# Nanobody mutations against ribosomal protein uS5

A glutamate on a β-strand stands out at this site on small ribosomal subunit protein uS5 from Armatimonadota, where it lies near a hydrophobic stretch of helix. The binder was a 124-residue nanobody. All structures and binding effects here are model predictions, and experiments might show something different.

Target sequence, possibly one domain of the protein: MLTTKIDPDKLSLEERVVRTNKCQKTKKGGRTLSWSALVVVGDGNGYVGAGLGKARAIPDAIRKGVEAAKKNIIYVPIVNNTLPHEILVKEGAAEVLLKPASDGTGIVAGSSIRVILELAGVRNALAKSLGSSNAINICWATMKALKQMKRPDEVATLRETSLRTLMPWAAPMEEESVANEEQ

Starting nanobody: QVQLVESGGGSVQAGGSLRLSCAASGSIRSLGVTAWFRQAPGKGREGVAVIRGNKPSADAVKGRFTISQDNAKNTLYLQMNSLKPEDTAMYYCAALTASLNGDFGSLAKAMGYWGQGTQVTVSS

A model of the two together, with the target as the first chain:
Amino acid sequence: MLTTKIDPDKLSLEERVVRTNKCQKTKKGGRTLSWSALVVVGDGNGYVGAGLGKARAIPDAIRKGVEAAKKNIIYVPIVNNTLPHEILVKEGAAEVLLKPASDGTGIVAGSSIRVILELAGVRNALAKSLGSSNAINICWATMKALKQMKRPDEVATLRETSLRTLMPWAAPMEEESVANEEQ
Amino acid sequence: QVQLVESGGGSVQAGGSLRLSCAASGSIRSLGVTAWFRQAPGKGREGVAVIRGNKPSADAVKGRFTISQDNAKNTLYLQMNSLKPEDTAMYYCAALTASLNGDFGSLAKAMGYWGQGTQVTVSS
Repeated sequence: MLTTKIDPDKLSLEERVVRTNKCQKTKKGGRTLSWSALVVVGDGNGYVGAGLGKARAIPDAIRKGVEAAKKNIIYVPIVNNTLPHEILVKEGAAEVLLKPASDGTGIVAGSSIRVILELAGVRNALAKSLGSSNAINICWATMKALKQMKRPDEVATLRETSLRTLMPWAAPMEEESVANEEQ
Repeated sequence: QVQLVESGGGSVQAGGSLRLSCAASGSIRSLGVTAWFRQAPGKGREGVAVIRGNKPSADAVKGRFTISQDNAKNTLYLQMNSLKPEDTAMYYCAALTASLNGDFGSLAKAMGYWGQGTQVTVSS
């Protein structure tokens, strides 16, 4: 199996700011004001990334957030304009449930989750935040959930491997995978 | 870096029309938000119209001004019709590479690039 790095410069990325937050830090001489920006990038064709930028000015925080998001791009295996399966993921205090949905449903989700799914290219999904309402933690949980998504052919391969472990007389699927790697 | 240069300003009688242009030094298609702002003497900067993605929106002038852009020419436009003396202001184009939801106040704080402005004067 080959691991391929994702080059963000080869993707046609749309960028969206999910949230900006003012940050104040108290020092001896007074308060220091800075900004954070939670940014999502995606090509609408399965590639999506999220990042957090911090700077003294909002435009700079956004720029840093975009660059951070580009470094965290993942691939989401979208099937029939929806997610391949449901998943529940906890990240920090946030807990996110993602479900496939039929055509015409649209994305039924809170704003942080919706942006990620839209930029990934998901057209139909149900999503729910079940824990913390912190947008940053919800974003990280959603990214973790999408990173764990498996295509239907990957699920079928995993089930066949599990059957071979329990019933070793079944034909192995690994030989086909090894042949593909030799290309 | 994006450079923005406005043109098309000038003096016009009430009821007239002007079209402002804003030439971008880079690809305007890649910008998440493009907008026009204006500032009349003695007043704060006011949002006029915005394009987020492909969805234009006008706020201050209720159908008299139309924002558009030409991706091939890397140019943002503001078509101003039925001009009134209260439209007299310095007009600025602005851009941000990422899209951002929010009112014009929030957009103004987040804009990464601003033009130098072009003066529009409407006489009665």

Numbering runs sequentially along each chain, without an antibody scheme. The starting design, which was the first lead, bound through CDR3. Its Thr97, Ala98, Ser99 and Leu100 met the target's strand residues Glu15 and Val17, while its Leu96 and Lys109 rested on the target's helix residues Ile62 and Ile58, respectively. Mutated positions always belong to the nanobody and lie in CDR3 unless noted.

## Thr97→Arg/Ala98→Arg/Ser99→Lys

This variant underperformed heavily in silico and had no reliable binding pose. In the current lead, Thr97 hydrogen-bonded to the target's Glu15, Ala98 packed against it, and Ser99 paired backbone to backbone with Glu15 and Val17. Positive charge might suit a glutamate, but three long side chains together may have crowded the strand.

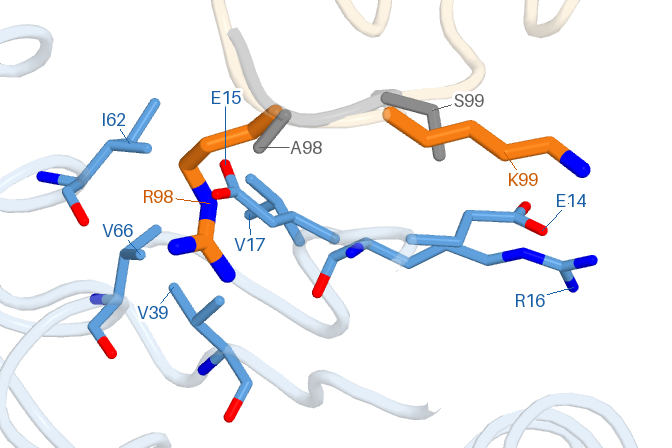
Ala98→Arg/Ser99→Lys overlaid on the lead's pose near target Glu15, Arg16 and Val17, with old side chains gray, new ones orange and target residues blue. These views use one predicted model apiece and draw its polar contacts as dashes; the text counts only contacts that most of the models share.

## Thr97→Ala/Ala98→Lys/Ser99→Asp

Predicted affinity decreased sharply, and the complex could not be modelled with confidence. Alanine removed the hydroxyl that Thr97 offered the target's Glu15, and lysine put a long chain where a methyl group had packed. Neither could be separated from the acid introduced at 99.

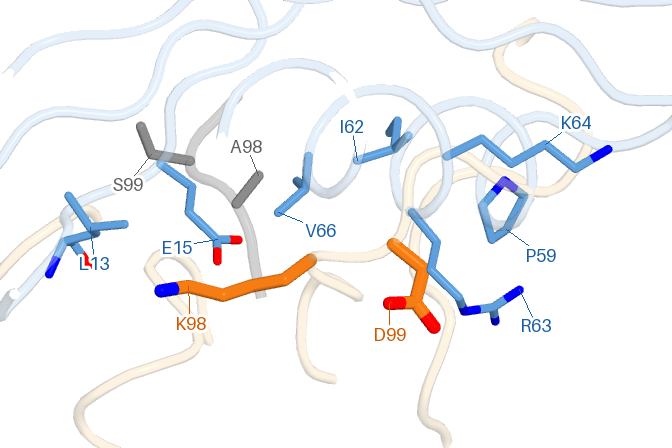
Ala98→Lys/Ser99→Asp overlaid on the lead's pose near target Glu15 and Ile62.

## Met111→Leu

This single mutation brought a large predicted loss and left the binding mode uncertain. Met111 had only grazed the target's Pro59, so contacts did not explain the result. Branched leucine may have supported the loop's shape less well than flexible methionine.

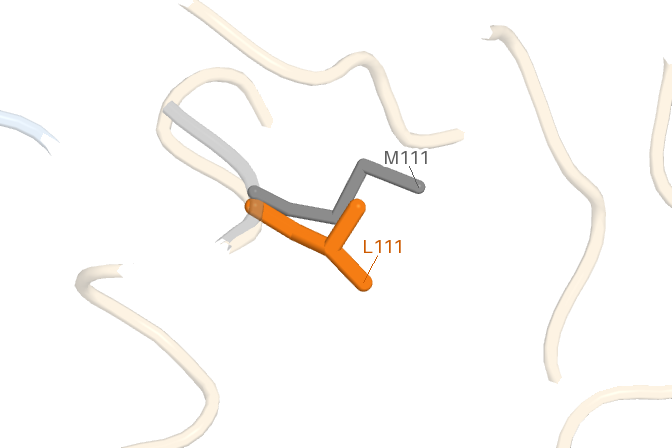
Met111→Leu overlaid on the lead's pose, with no target residue close enough to draw.

## Thr97→Ile/Ser99→Thr/Leu100→Ile

The modelled interface deteriorated badly, with no dependable pose. Isoleucine could not reproduce Thr97's hydrogen bond to the target's Glu15. The other two mutations looked conservative, but added branching next to the backbone, which may have disturbed Ser99's strand pairing or Leu100's fit against the target's Val17.

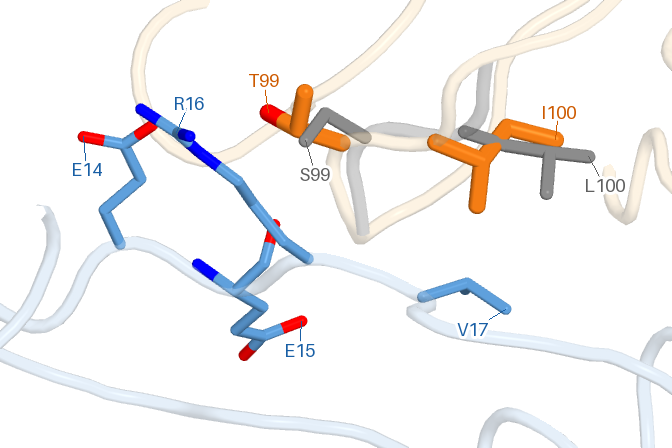
Ser99→Thr/Leu100→Ile overlaid on the lead's pose near target Glu15, Arg16 and Val17.

## Leu96→Tyr/Ala98→Gly/Lys109→Asp

The combination was computed to be strongly unfavorable, and no convincing complex emerged. Tyrosine put a ring where Leu96 met the target's Ile62, glycine removed the methyl against Glu15, and aspartate shortened the chain lying on Ile58. Any of these could have spoiled the packing.

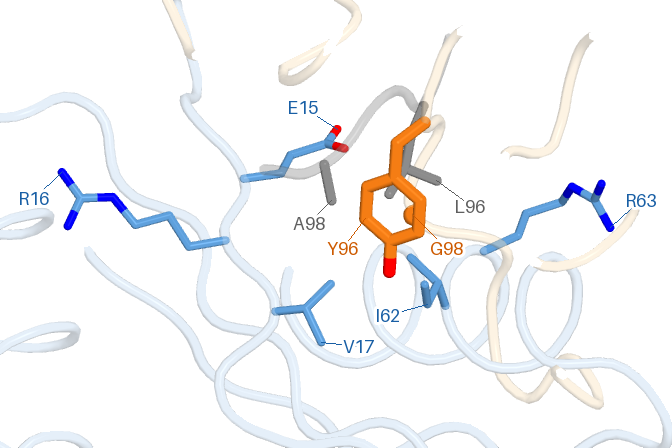
Leu96→Tyr/Ala98→Gly overlaid on the lead's pose near target Glu15 and Ile62.

## Leu96→Phe

Predicted affinity decreased steeply, and the nanobody's placement became uncertain. Phenylalanine is hydrophobic like leucine, but larger and flat. With nothing else mutated, the result suggested that the position facing the target's Ile62 depended on shape as well as hydrophobicity.

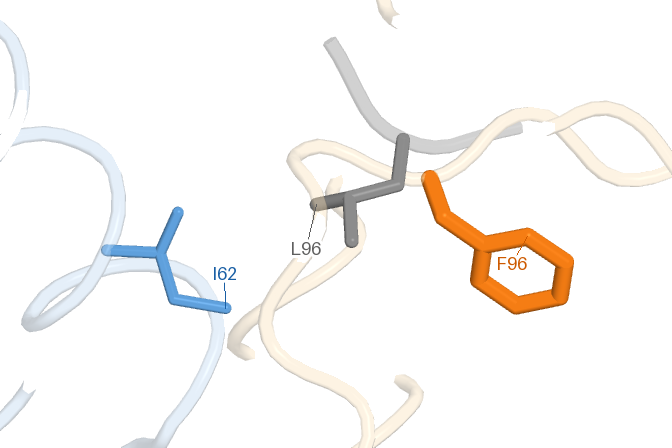
Leu96→Phe overlaid on the lead's pose beside target Ile62.

## Gly112→Asp

The variant fell far below the current lead in silico, without a trustworthy pose. Gly112 had made only glancing contact with the target's Pro59. A carboxylate may have been too bulky or too polar beside that nonpolar ring.

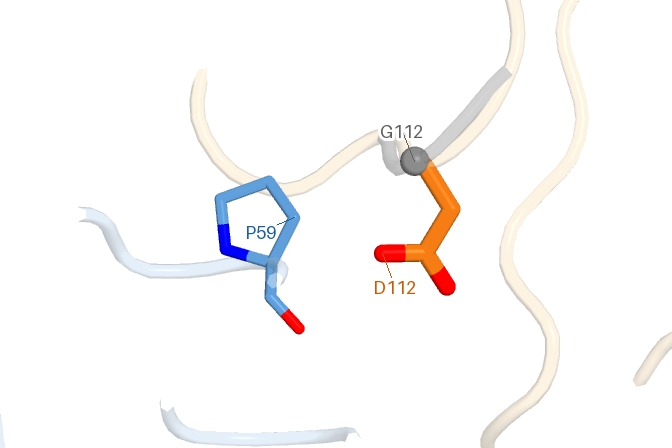
Gly112→Asp overlaid on the lead's pose beside target Pro59.

## Ser99→Gln/Leu100→Ala/Lys109→Ile

A large predicted loss followed, and no pose was well supported. Alanine removed most of the side chain that covered the target's Val17, a plausible cost. However, glutamine also replaced Ser99's hydroxyl, which bonded to the backbone of Glu15, and isoleucine changed the shape presented to Ile58.

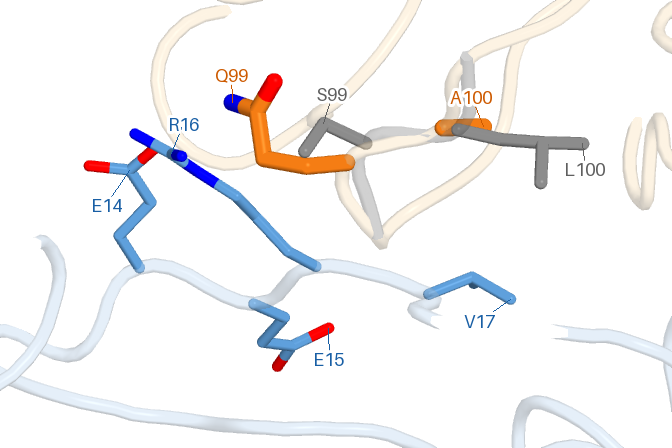
Ser99→Gln/Leu100→Ala overlaid on the lead's pose near target Glu15 and Val17.

## Leu100→Arg/Lys109→Arg/Gly112→Asn

These mutations were computed to be highly unfavorable, leaving the complex ill defined. Arginines replaced the residues packed on the target's Val17 and Ile58, and asparagine added a polar group near Pro59. The nonpolar patch probably offered these groups little compensation for shedding water.

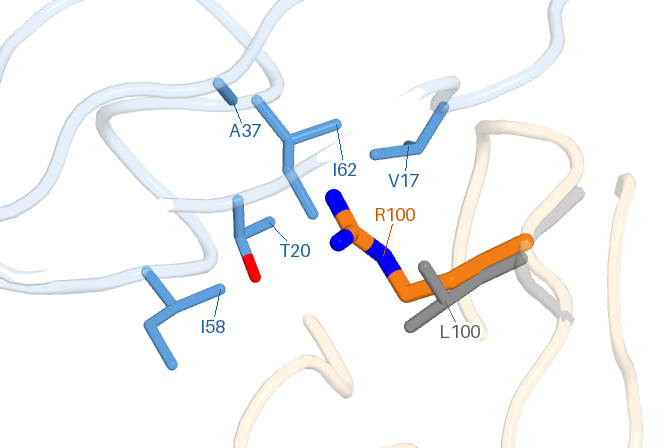
Leu100→Arg overlaid on the lead's pose near target Val17, Ile58 and Ile62.

## Gly112→Ala

This variant outperformed the starting design in silico and became the current lead. Like glycine, Ala112 only brushed the target's Pro59, so no new contact accounted for the gain. A methyl group may have steadied the loop while avoiding aspartate's bulk and charge.

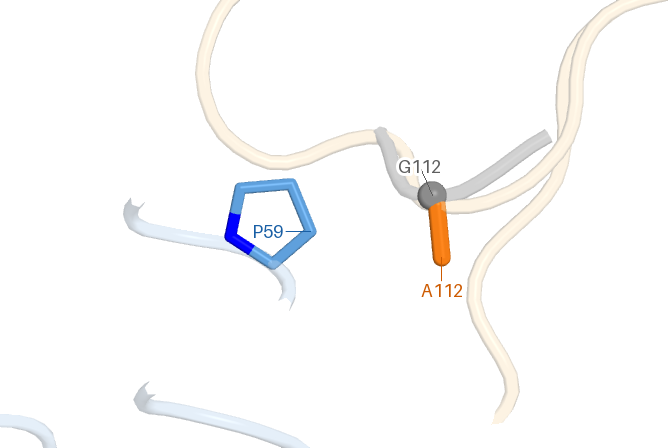
Gly112→Ala beside target Pro59.

## Leu96→Val/Thr97→Glu/Ala98→Val

The modelled interface deteriorated severely, and no credible pose remained. Glutamate at 97 would have faced the like charge of the target's Glu15. Valine also shortened the reach of position 96 toward Ile62 and enlarged position 98, so repulsion was only one possible cause.

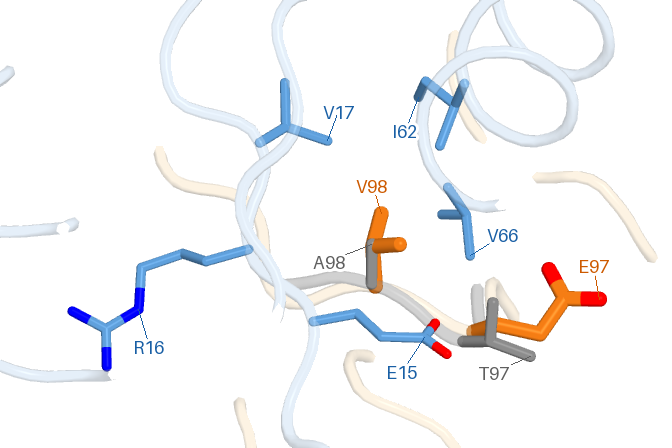
Thr97→Glu/Ala98→Val near target Glu15, Arg16 and Ile62.

## Ser99→Arg/Ser106→Ile/Lys109→Leu

Predicted affinity increased, and all three mutations were carried forward. Arg99 kept the backbone pairing with the target's Glu15 and Val17, formed a salt bridge with Glu14, and packed on Arg16 despite their like charges. Leu109 lay on Ile58 as lysine had, now without a charge, while position 106 still had no lasting target contact. The salt bridge and the nonpolar match may have outweighed the loss of Thr97's hydrogen bond to Glu15, though no mutation was tested alone.

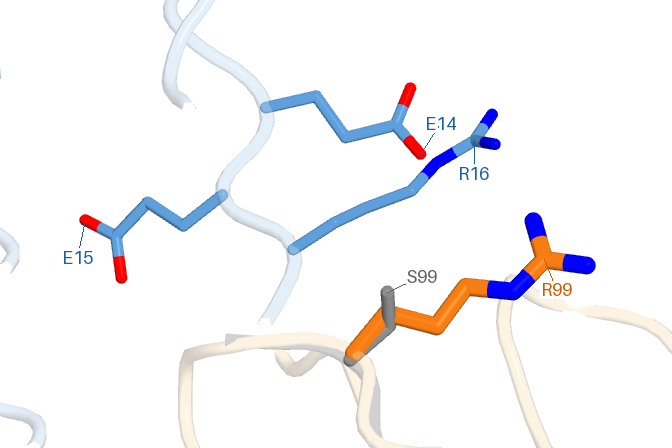
Ser99→Arg beside target Glu14, Glu15 and Arg16.

## Ala98→Val/Arg99→Asp/Leu109→Gln

The variant underperformed the current lead by a wide margin in silico. Yet Asp99 kept the backbone pairing and traded the salt bridge with the target's Glu14 for one with Arg16. Val98 reached Arg16 and Ile62 as well as Glu15, and Gln109 still lay on Ile58. These contacts did not readily explain the loss, although valine may have crowded the strand and glutamine may have been too polar for the helix.

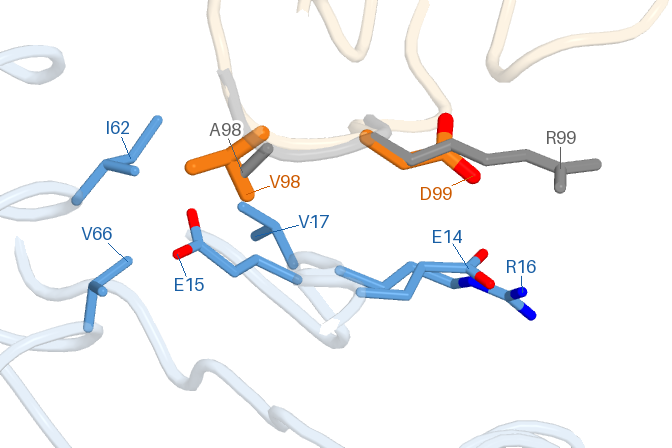
Ala98→Val/Arg99→Asp near target Glu14, Glu15, Arg16 and Ile62.

## Leu96→His/Leu109→Asn/Ala110→Ser

The result was a large predicted loss with no settled binding mode. In the current lead, Leu96 packed on the target's Ile62, and both Leu109 and Ala110 on Ile58. Making all three polar probably weakened the hydrophobic contact with the helix.

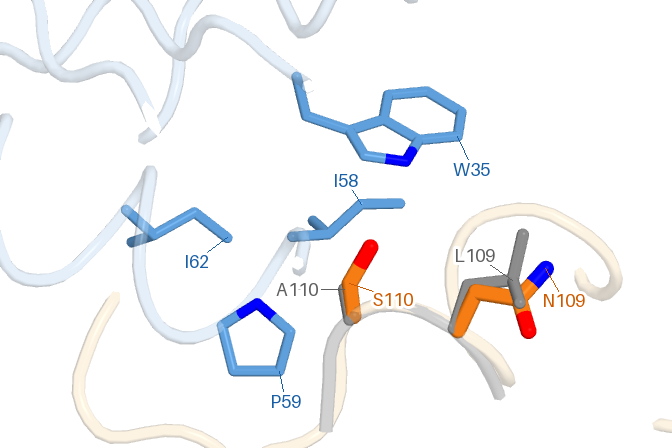
Leu109→Asn/Ala110→Ser near target Trp35, Ile58 and Pro59.

## Leu96→His/Leu100→Phe/Leu109→Ile

Predicted affinity decreased drastically, and the pose was again unreliable. Rings replaced the leucines on the target's Ile62 and Val17, and isoleucine moved the branch point of the residue on Ile58. Histidine was shared with the previous variant and was a reasonable suspect, but was never isolated.

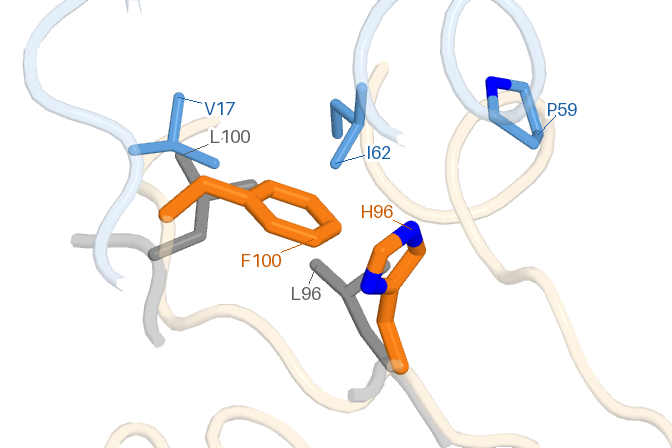
Leu96→His/Leu100→Phe near target Val17, Pro59 and Ile62.

## Phe104→Trp

Predicted affinity was essentially unchanged, and Phe104 was retained. Neither aromatic side chain made steady contact with the target, which probably explained why the larger ring was tolerated.

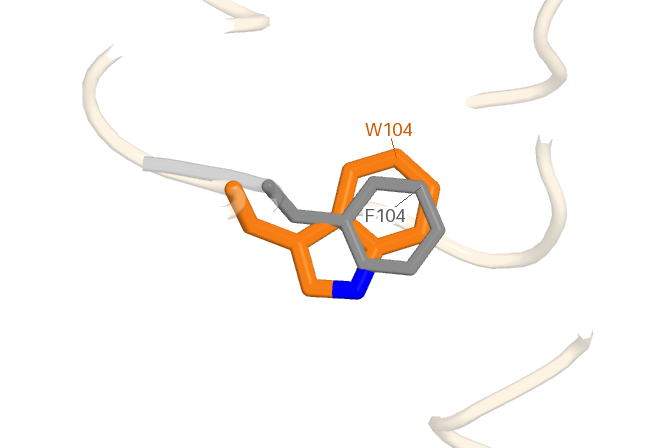
Phe104→Trp, with no target residue close enough to draw.

## Thr34→Leu/Thr97→Lys/Gly105→Glu

The modelled interface improved, making this variant the current lead. Thr97 had been left with only marginal contact to the target's Glu15, whereas Lys97 packed against it and formed a salt bridge. Positions 34, in CDR1, and 105 had no steady target contact before or after. The charge pair was the likeliest source of the gain, although indirect effects of the other two mutations remained possible.

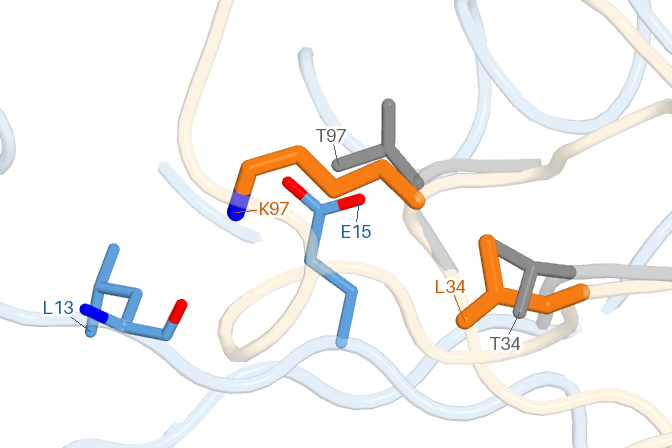
Thr34→Leu/Thr97→Lys, with target Leu13 and Glu15 drawn.

## Arg29→Ser/Leu31→Phe/Gly32→Ala

This variant performed about as well as the current lead in silico and was not carried forward. All three positions lay in CDR1, and neither the old nor the new residues engaged the target consistently.

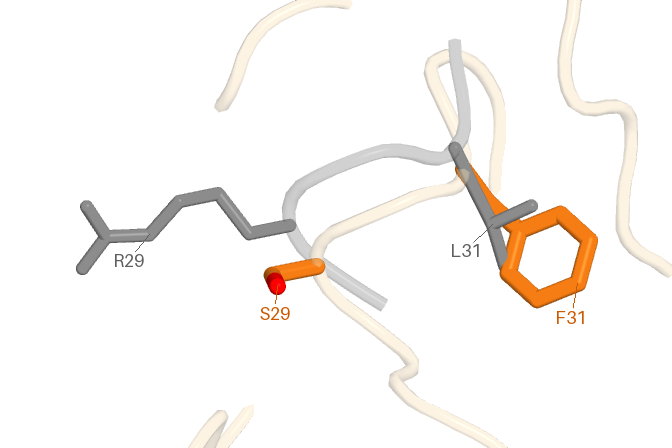
Arg29→Ser/Leu31→Phe, with no target residue close enough to draw.

## Final design

The best design carried Thr34→Leu/Thr97→Lys/Ser99→Arg/Gly105→Glu/Ser106→Ile/Lys109→Leu/Gly112→Ala. It far outperformed the starting nanobody in silico, and its interface was predicted with confidence.

Final sequence: QVQLVESGGGSVQAGGSLRLSCAASGSIRSLGVLAWFRQAPGKGREGVAVIRGNKPSADAVKGRFTISQDNAKNTLYLQMNSLKPEDTAMYYCAALKARLNGDFEILALAMAYWGQGTQVTVSS

In this complex, Leu109 packed on the target's Trp35 and Ala110 covered Ile58. Arg99 retained its backbone pairing and its packing on Arg16, but its salt bridge to Glu14 was no longer evident.

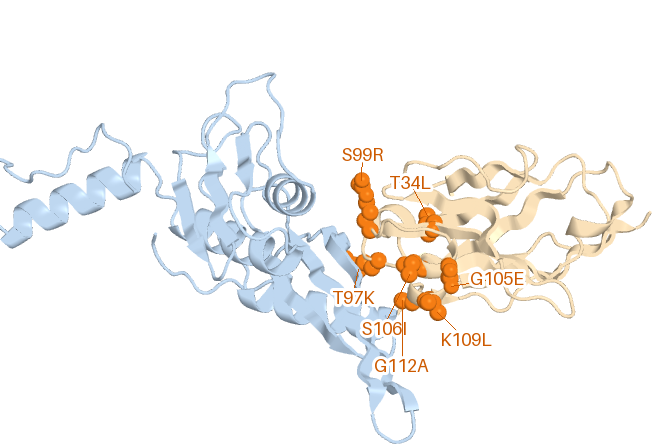
The whole final complex, with the target pale blue, the nanobody pale orange and side chains that differ from the start as orange spheres.

## What the target wants from a binder

The predictions favored a CDR3 that paired its backbone at position 99 with the target's Glu15 and Val17. Along that strand, the preferred arrangement was lysine at 97 to match Glu15, a small alanine at 98 and arginine at 99. Positive charge alone was not sufficient, since the variant with basic residues at all three positions fared poorly.

Against the hydrophobic surface, the models favored aliphatic side chains: Leu96 on the target's Ile62, Leu100 on Val17, Leu109 by Ile58 or Trp35, and Ala110 on Ile58. They also preferred methionine at 111 and alanine at 112, despite slight contact there.

The clearest things to avoid, each computed alone, were phenylalanine at 96, leucine at 111 and aspartate at 112. Combined mutations also argued, less directly, against acids at 97 or 99, replacing Ala98 or Leu100, and short polar residues facing the helix.